A nanobody against a molluscan glycolipid transfer protein domain

The starting design is a 123-residue nanobody that sits against a largely helical face of its target, a glycolipid transfer protein domain-containing protein from Mollusca. All structures and outcomes here come from computation, and no affinity has been measured.

Target sequence: MATFNKDKKHDFNLEIVLDSFKKCISEDQKVILLEYLSAYHELCRFFKLTGQIFSFVARDLEKKMKAIEYHLNSQHGNSYKTVQSMVAFEVQNKTALVKHPHAAGTRTLIRLHQALEFILAFMIRIREGDEHELMSKLAWEVYIETLYQHHGWFTRKLAALAVYMLPTKKQLIDVMCKHDYDRVMELVQQVVETGQPVYNMIQEVLKSNDLLHAL

Starting nanobody: QVQLQESGGGLVQAGGSLRLSCAASERLSSFASMGWFRQAPGREREFLAQIFVALGITYYAESVKDRTTISRDNAKNTVYLEMNNLNADDTGIYFCAASPDIWEGDIDEMDYWGQGTQVTVSS

A model of the two together, with the target as the first chain:
């Protein structure tokens, strides 16, 4: 079981996730890619604290974030300031789905986008659920509603194992808890409320470019 | 540039066993999964076994699960396939494959492949 105060660079802090999502949408209604990645980096820190199988999931997501960061640090980095400009740039150059030698930012974003759907939906269930209900049951129900359709047989088996190994609700709250229970629940609600518009904007960008089912 | 090199193939008598090795040019931890496939002459490539590298969790094709073991040695950057009670239908080229990504759903979508090693089972 992971604990909130283990010896790490900093303790996981849900307020950082919230702050990053709040900063994610620019005045001209674009998704700022660096803020999106900042929220995701903190979410990955949470996963690393919850157990070995979730550390594995976190490392996979971090590889995807590094793939996007590669492009941000390239000569084309100005095209990667927003999700919209990245997708437009890569679609125009016919590189949006490239996997090798460096995965396209758009290809990578599609996977992060699918994972975010699960994360936000699961946060809703954590806030709404009875404290005695099994997190594995809630997570599996959310997985069926979100990620299952995007996964093949092998990945679904890994997901079932990961969900089965989830700690109790109290243990998950303790990992998130730099604050009391009521404050954690309030922060979870705010993260969902600020993250959902970000998710919706990315969904529309992918839909308008016929990328929702491209992978 | 990821390279996978199979070894340990050759001629085996029916009823015997094989142990194949797949040496990777990178640390195994850089991959999400690795697996073994085989191809008999004139047939399509067939999945045999797969391992989630970080946790050592394994899956096997139903047709071979009772006599097959996949394992790894992180210190040697090597994944192994052991198969017992061989018969003529086990003859073919055996391939090692690896994927860096848990999100690519189908086993057939492995990113990196070895050149293969021939296994021939004498009757």
């Amino acid at each position: 079981m992971a604990t909130f105060n283990k010896d790490k660079k900093h303790d996981f802090n849900l307020e950082i996730v919230l702050d990053s999502f709040k900063k994610c949408i620019s005045e001209d209604q674009k998704v700022i890619l660096l803020e999106y990645l900042s929220a995701y980096h903190e979410l990955c820190r949470f996963f690393k604290l919850t157990g070995q199988i979730f550390s594995f999931v976190a490392r996979d997501l971090e590889k995807k974030m590094k793939a996007i960061e590669y492009h941000l640090n390239s000569q084309h980095g100005n095209s990667y300031k927003t999700v919209q400009s990245m997708v437009a740039f890569e679609v125009q150059n016919k590189t949006a789905l490239v996997k090798h030698p460096h995965a396209a930012g758009t290809r990578t974003l599609i996977r992060l986008h699918q994972a975010l759907e699960f994360i936000l939906a699961f946060m809703i269930r954590i806030r709404e659920g009875d404290e005695h209900e099994l997190m594995s049951k809630l997570a599996w129900e959310v997985y069926i509603e979100t990620l299952y359709q995007h996964h093949g047989w092998f990945t679904r088996k890994l997901a079932a194992l990961a969900v089965y190994m989830l700690p109790t609700k109290k243990q998950l709250i303790d990992v998130m808890c730099k604050h009391d229970y009521d404050r954690v629940m309030e922060l979870v609600q705010q993260v969902v409320e600020t993250g959902q518009p970000v998710y919706n904007m990315i969904q529309e960008v992918l839909k308008s470019n016929d990328l929702l089912h491209a992978l | 540039q990821v390279q996978l090199q199979e070894s340990g193939g050759g001629l085996v008598q029916a009823g015997g066993s094989l142990r194949l090795s797949c040496a990777a040019s990178e640390r195994l931890s850089s991959f999400a999964s690795m697996g073994w496939f085989r191809q008999a002459p004139g047939r399509e490539r067939e999945f045999l076994a797969q391992i989630f590298v970080a946790l050592g969790i394994t899956y096997y094709a139903e047709s071979v699960k009772d006599r097959t073991t996949i394992s790894r040695d992180n210190a040697k950057n090597t994944v192994y396939l052991e198969m017992n009670n061989l018969n003529a239908d086990d003859t073919g080229i055996y391939f090692c494959a690896a994927s860096p990504d848990i999100w690519e759903g189908d086993i057939d979508e492995m990113d990196y492949w070895g050149q293969g090693t021939q296994v021939t089972v004498s009757s």

Numbering runs sequentially along each chain, without an antibody scheme. The binder's CDR2 covers a hydrophobic patch formed by the target's Ile53, Phe56, Trp153, Phe154 and Leu158. CDR3 reaches charged ground around the target's Asp60, Lys64, Lys99, Arg107 and Arg111. Each mutant is made from, and compared with, the best design so far, called the template. Replacements always refer to the binder.

The first mutant is F31L+A54E. Phe31 in CDR1 has no steady contact, while Ala54 in CDR2 rests on the target's Phe56. Predicted binding is much stronger, and this becomes the template. Glu54 keeps that packing and adds a salt bridge to the target's Arg59, while Leu31 only grazes its Lys63. The charge pair may help, but neither replacement is tested alone.

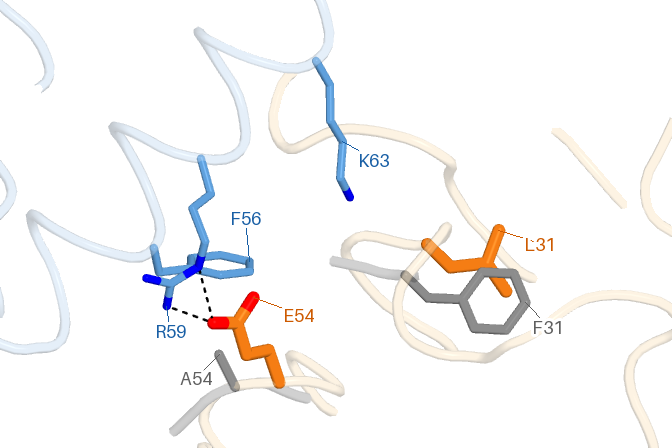
A54E and F31L beside the target's Phe56, Arg59 and Lys63, with old side chains gray, new ones orange and target residues blue. Here and below, any dashes link polar atoms that lie close in one sampled model; the text goes by what most predictions agree on, which may be fewer bonds.

In F52W+P100L, the original Phe52 of CDR2 lies against the target's Phe56, Phe154 and Leu158, and Pro100 of CDR3 skims its Asp60 and Lys63. The modelled interaction gets stronger, so both replacements are kept. Trp52 holds the same partners and also reaches the target's Thr155, while Leu100 stays peripheral. The larger ring plausibly fills the patch better, though leucine could also reshape the loop.

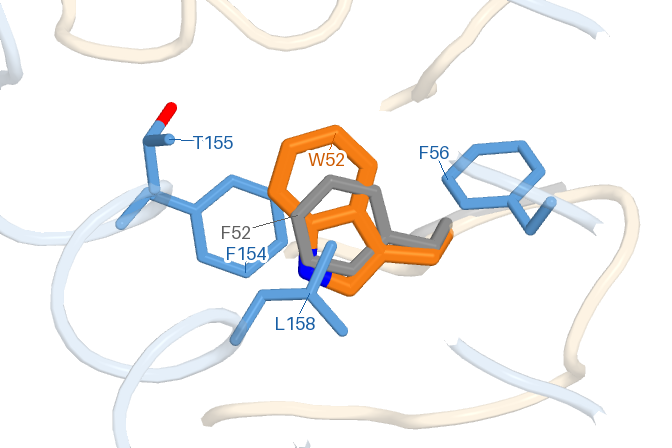
F52W among the target's Phe56, Phe154, Thr155 and Leu158.

I102S changes a CDR3 residue that packs on the target's Phe56, Val57 and Asp60, with backbone hydrogen bonds to Asp60 and Thr155. The mutant ranks far lower and is dropped. Serine adds a hydrogen bond to Asp60 but loses Val57 and the Thr155 bond. A small hydroxyl probably cannot make up for lost hydrophobic bulk.

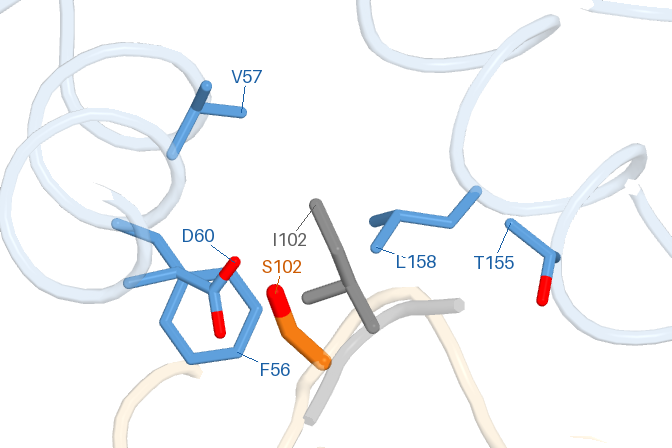
I102S with the target's Phe56, Val57, Asp60 and Thr155.

Next door, W103E replaces a ring that lies among the target's Leu61, Lys64, Arg111, Ala115 and His151 and hydrogen-bonds to Gln114 and His151. The change is expected to enhance affinity and joins the template. Glu103 forms a salt bridge with Lys64 and still packs on Arg111 and His151, despite the like charge of Asp60 nearby. The binder's Ile102 also regains an earlier contact with the target's Leu158. Removing a bulky ring may let the loop settle, whatever the charge contributes.

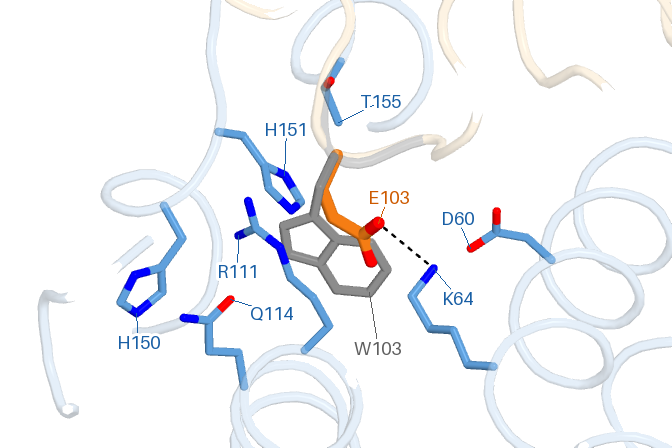
W103E near the target's Asp60, Lys64, Arg111 and His151.

E54D+Y59S alters two CDR2 positions. Glu54 pairs with the target's Arg59, and the binder's Tyr59 packs on Trp153, Phe154 and Lys157, hydrogen-bonding to the Lys157 backbone. Predicted binding is weaker, and the template stands. Asp54 preserves the salt bridge, but Ser59 no longer reaches Lys157, which makes the missing ring the likelier cause.

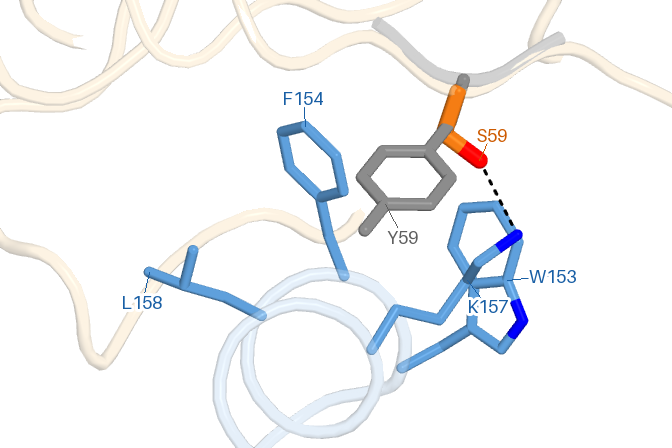
Y59S beside the target's Trp153, Phe154 and Lys157.

L55Y concerns a CDR2 leucine nestled against the target's Gln52, Ile53 and Phe56. The modelled interaction gets much weaker, so leucine stays. Tyrosine loses Phe56, and the binder's Tyr59, Ile102 and Asp106 each give up a contact. The ring seems too large for this spot and may shift the whole interface.

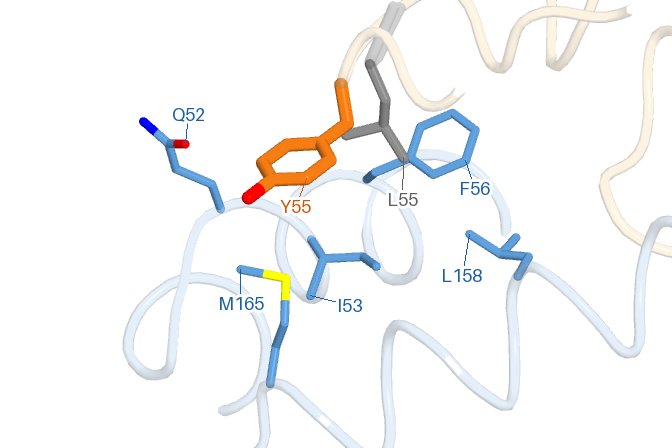
L55Y against the target's Gln52, Ile53 and Phe56.

In L31G+I51Y, both original residues are marginal: Leu31 brushes the target's Lys63, and Ile51 in CDR2 its Phe154. The ranking is essentially unchanged, and the template is retained. The new residues also make only glancing contacts, suggesting that neither position bears much load.

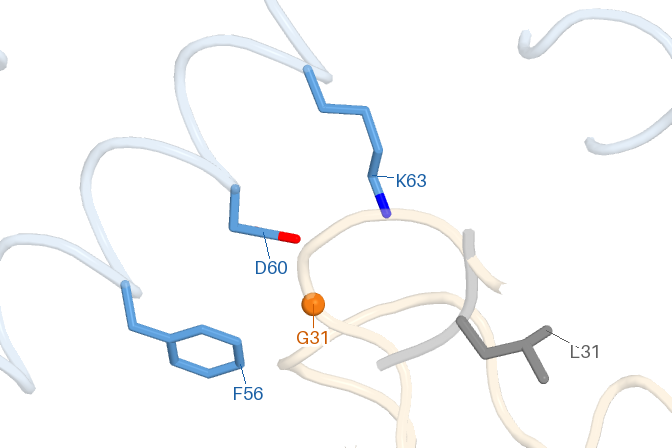
L31G near the target's Phe56, Asp60 and Lys63, with the old binder overlaid on the new pose.

T58A+D106E involves Thr58 in CDR2, which has no steady partner, and Asp106 in CDR3, which touches the target's Gly152 and hydrogen-bonds to the backbone of Trp153 and Phe154. This mutant ranks higher and becomes the template. Glu106 keeps those interactions and adds packing and a further hydrogen bond with Trp153, while Ala58 remains out of contact. Glutamate's extra reach is the likely explanation, although it is not isolated.

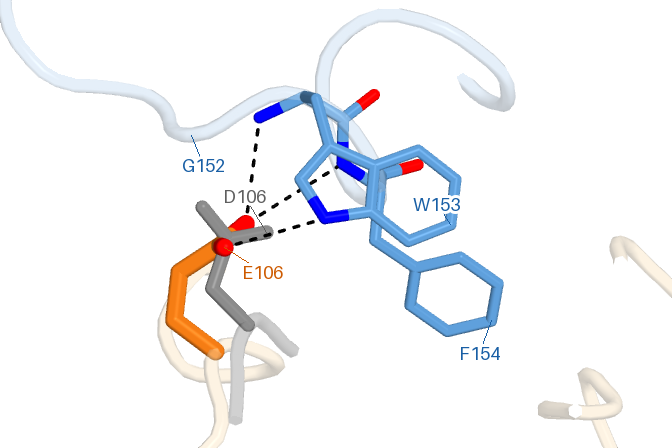
D106E alongside the target's Gly152, Trp153 and Phe154.

L31Q+Q50L changes the peripheral Leu31 together with Gln50, a CDR2 residue lying on the target's Phe154. The pair is expected to reduce affinity sharply and is discarded. Leu50 still meets Phe154, and Gln31 now presses on the target's Phe56 and Asp60, while the binder's Leu55, Asp101 and Ile102 lose contacts. Either replacement could be disturbing the fit.

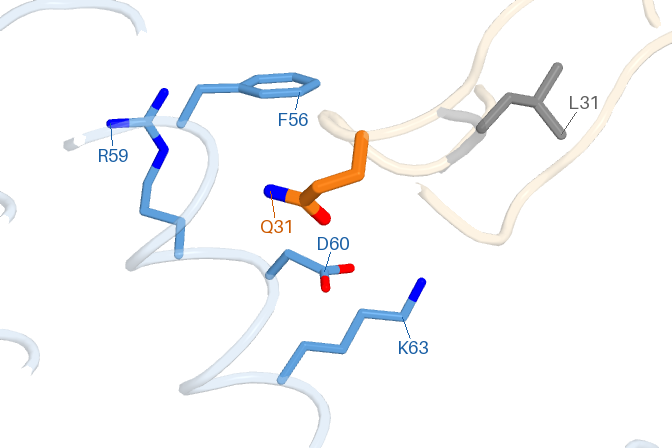
L31Q near the target's Phe56, Asp60 and Lys63, with the old binder superposed on the new pose.

With I102N+E103I, the residues replaced are Ile102, set among the target's Phe56, Val57, Asp60 and Leu158, and Glu103, paired with its Lys64. Predicted binding is far weaker, leaving the template in place. Asn102 retains only Phe56, and Ile103 moves onto Val57 and Asp60. As with serine, a polar residue at 102 appears unsuitable, though Ile103 may share the blame.

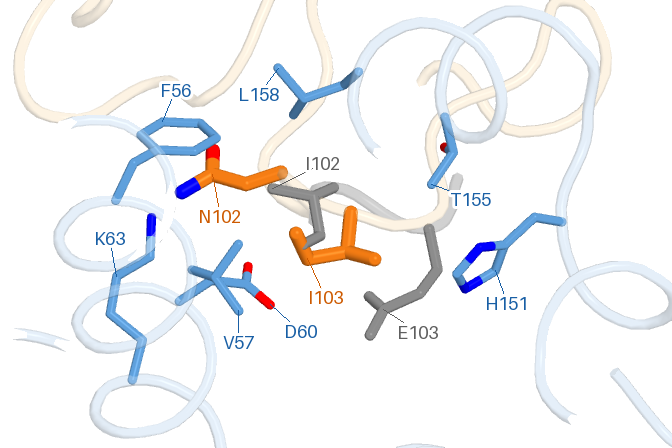
I102N and E103I among the target's Phe56, Val57, Asp60 and Thr155.

Y59R replaces the tyrosine spanning the target's Trp153, Phe154 and Lys157. It ranks lower and is not kept. Like serine, arginine touches the aromatic pair but misses Lys157, and the binder's Ser33, Phe47 and Trp52 also lose packing. A flat ring probably supports this patch better than a flexible chain whose charge matches the lysine's.

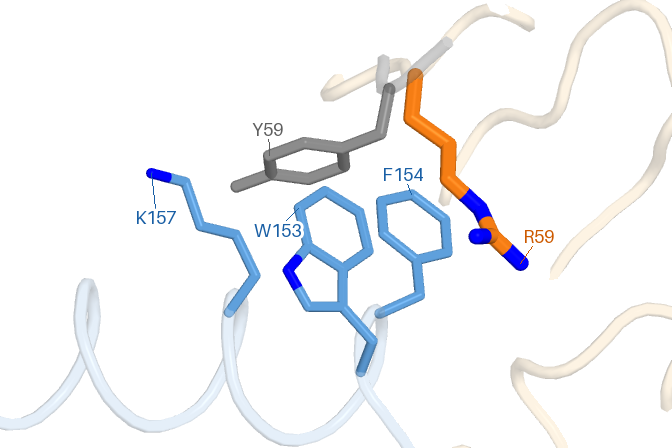
Y59R beside the target's Trp153, Phe154 and Lys157.

S99A+E104G falls in CDR3, where Ser99 has no steady contact and Glu104 forms salt bridges with the target's Lys99, Arg107 and Arg111. Predicted binding is about the same, so the template stays. Neither new residue holds a contact. The bridges may be worth less than they look, since exposed charges also interact well with water.

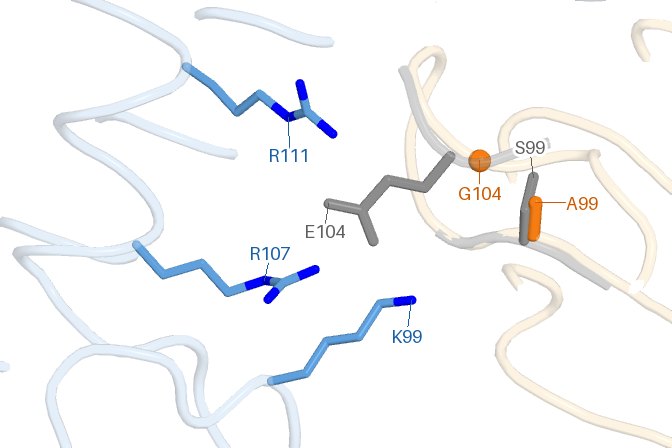
E104G and S99A near the target's Lys99, Arg107 and Arg111.

E54Q+I102V revisits Glu54, the partner of the target's Arg59, and Ile102 in its hydrophobic seat. The modelled interaction hardly changes, and the mutant is set aside. Gln54 keeps the target's Phe56 without the salt bridge, so that charge appears dispensable. Val102 loses the target's Val57 but retains its other contacts, suggesting that a smaller branched hydrophobe suffices.

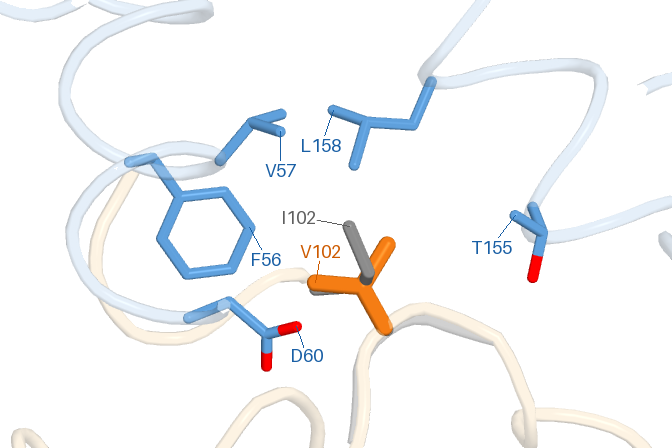
I102V with the target's Phe56, Val57, Asp60, Thr155 and Leu158.

In S30D+E104K, Ser30 of CDR1 starts at the fringe near the target's Lys63, and Glu104 faces the basic cluster. The modelled interaction gets weaker, and neither replacement is kept. Asp30 remains marginal, whereas Lys104 sits close to the target's Arg111. Given that glycine is tolerated, repulsion is a likelier cause than the lost bridges.

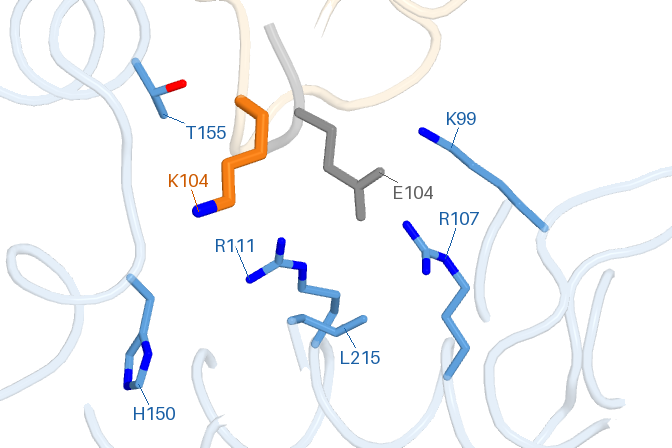
E104K facing the target's Lys99, Arg107 and Arg111.

L31G+I102V shortens both the leucine near the target's Lys63 and the isoleucine on its hydrophobic patch. It ranks level with the template, which is retained. Gly31 makes little contact, and Val102 keeps the target's Phe56, Asp60 and Thr155 while losing Val57 and Leu158. Valine again seems adequate.

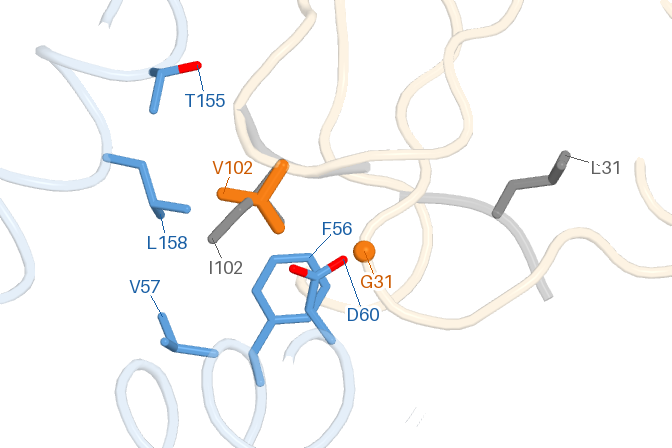
I102V and L31G with the target's Phe56, Asp60 and Leu158.

D111A removes a CDR3 carboxylate that bridges to the target's Lys99 and hydrogen-bonds to its His100. Little change in affinity is expected, and Asp111 stays. Alanine merely grazes His100, while the binder's Glu109 picks up a backbone hydrogen bond with Lys99, perhaps compensating.

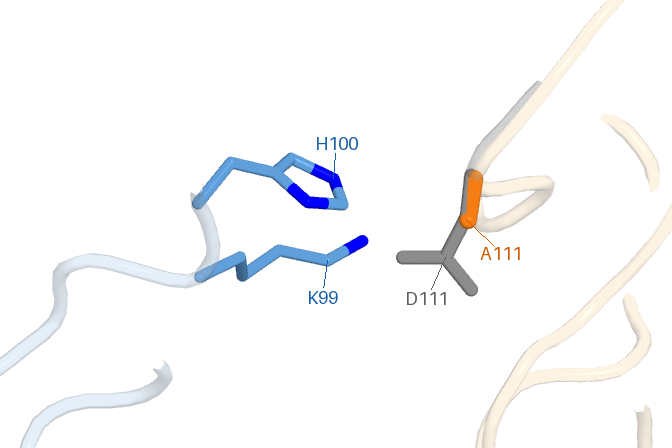
D111A next to the target's Lys99 and His100.

E54Q+E103A neutralizes the glutamates paired with the target's Arg59 and Lys64. Predicted binding holds steady, and the template is unchanged. Gln54 hydrogen-bonds to Arg59, and Ala103 touches only the target's Arg111. This suggests that W103E helped more by removing tryptophan than by adding charge.

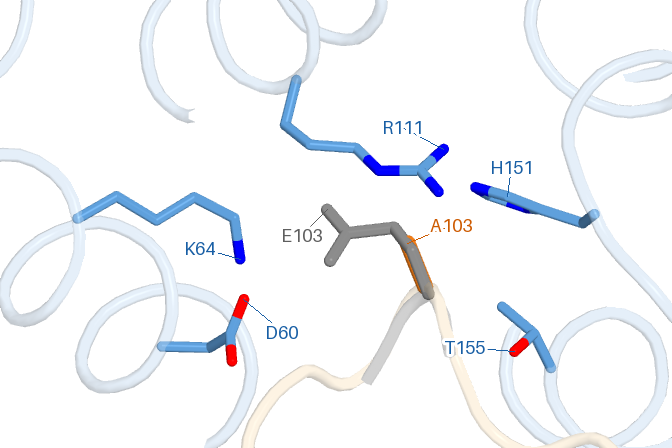
E103A near the target's Asp60, Lys64, Arg111 and His151.

The best design overall carries F31L+F52W+A54E+T58A+P100L+W103E+D106E. It ranks far higher than the start, and its interface is predicted with confidence.

Final nanobody: QVQLQESGGGLVQAGGSLRLSCAASERLSSLASMGWFRQAPGREREFLAQIWVELGIAYYAESVKDRTTISRDNAKNTVYLEMNNLNADDTGIYFCAASLDIEEGEIDEMDYWGQGTQVTVSS

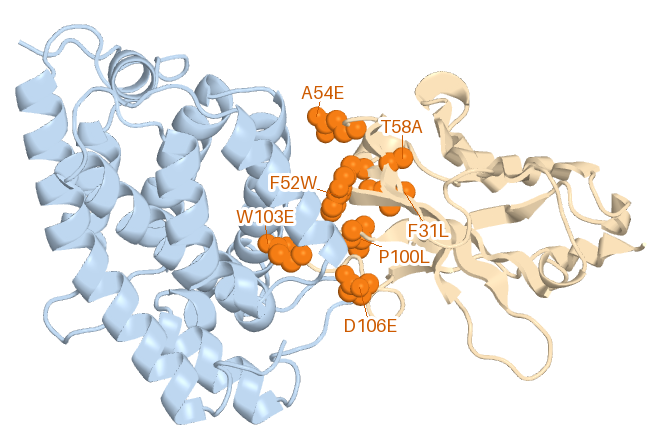
The final complex, with the target pale blue, the binder pale orange and side chains that differ from the start as orange spheres.

The predictions favor a binder that closely fits the target's hydrophobic surface around Phe56, Trp153, Phe154 and Leu158. That means isoleucine or valine at binder position 102, leucine at 55 and tyrosine at 59. Tryptophan at 52 and glutamate at 106 also appear favorable, though each arrived with another replacement, and Gln50 is prudent to keep. Acidic residues at 54, 103, 104 and 111 complement the target's basic rim, but each can be neutralized with little predicted cost. The models argue against polar residues at 102, bulky rings at 55 or 103, loss of the ring at 59 and, probably, a positive charge at 104.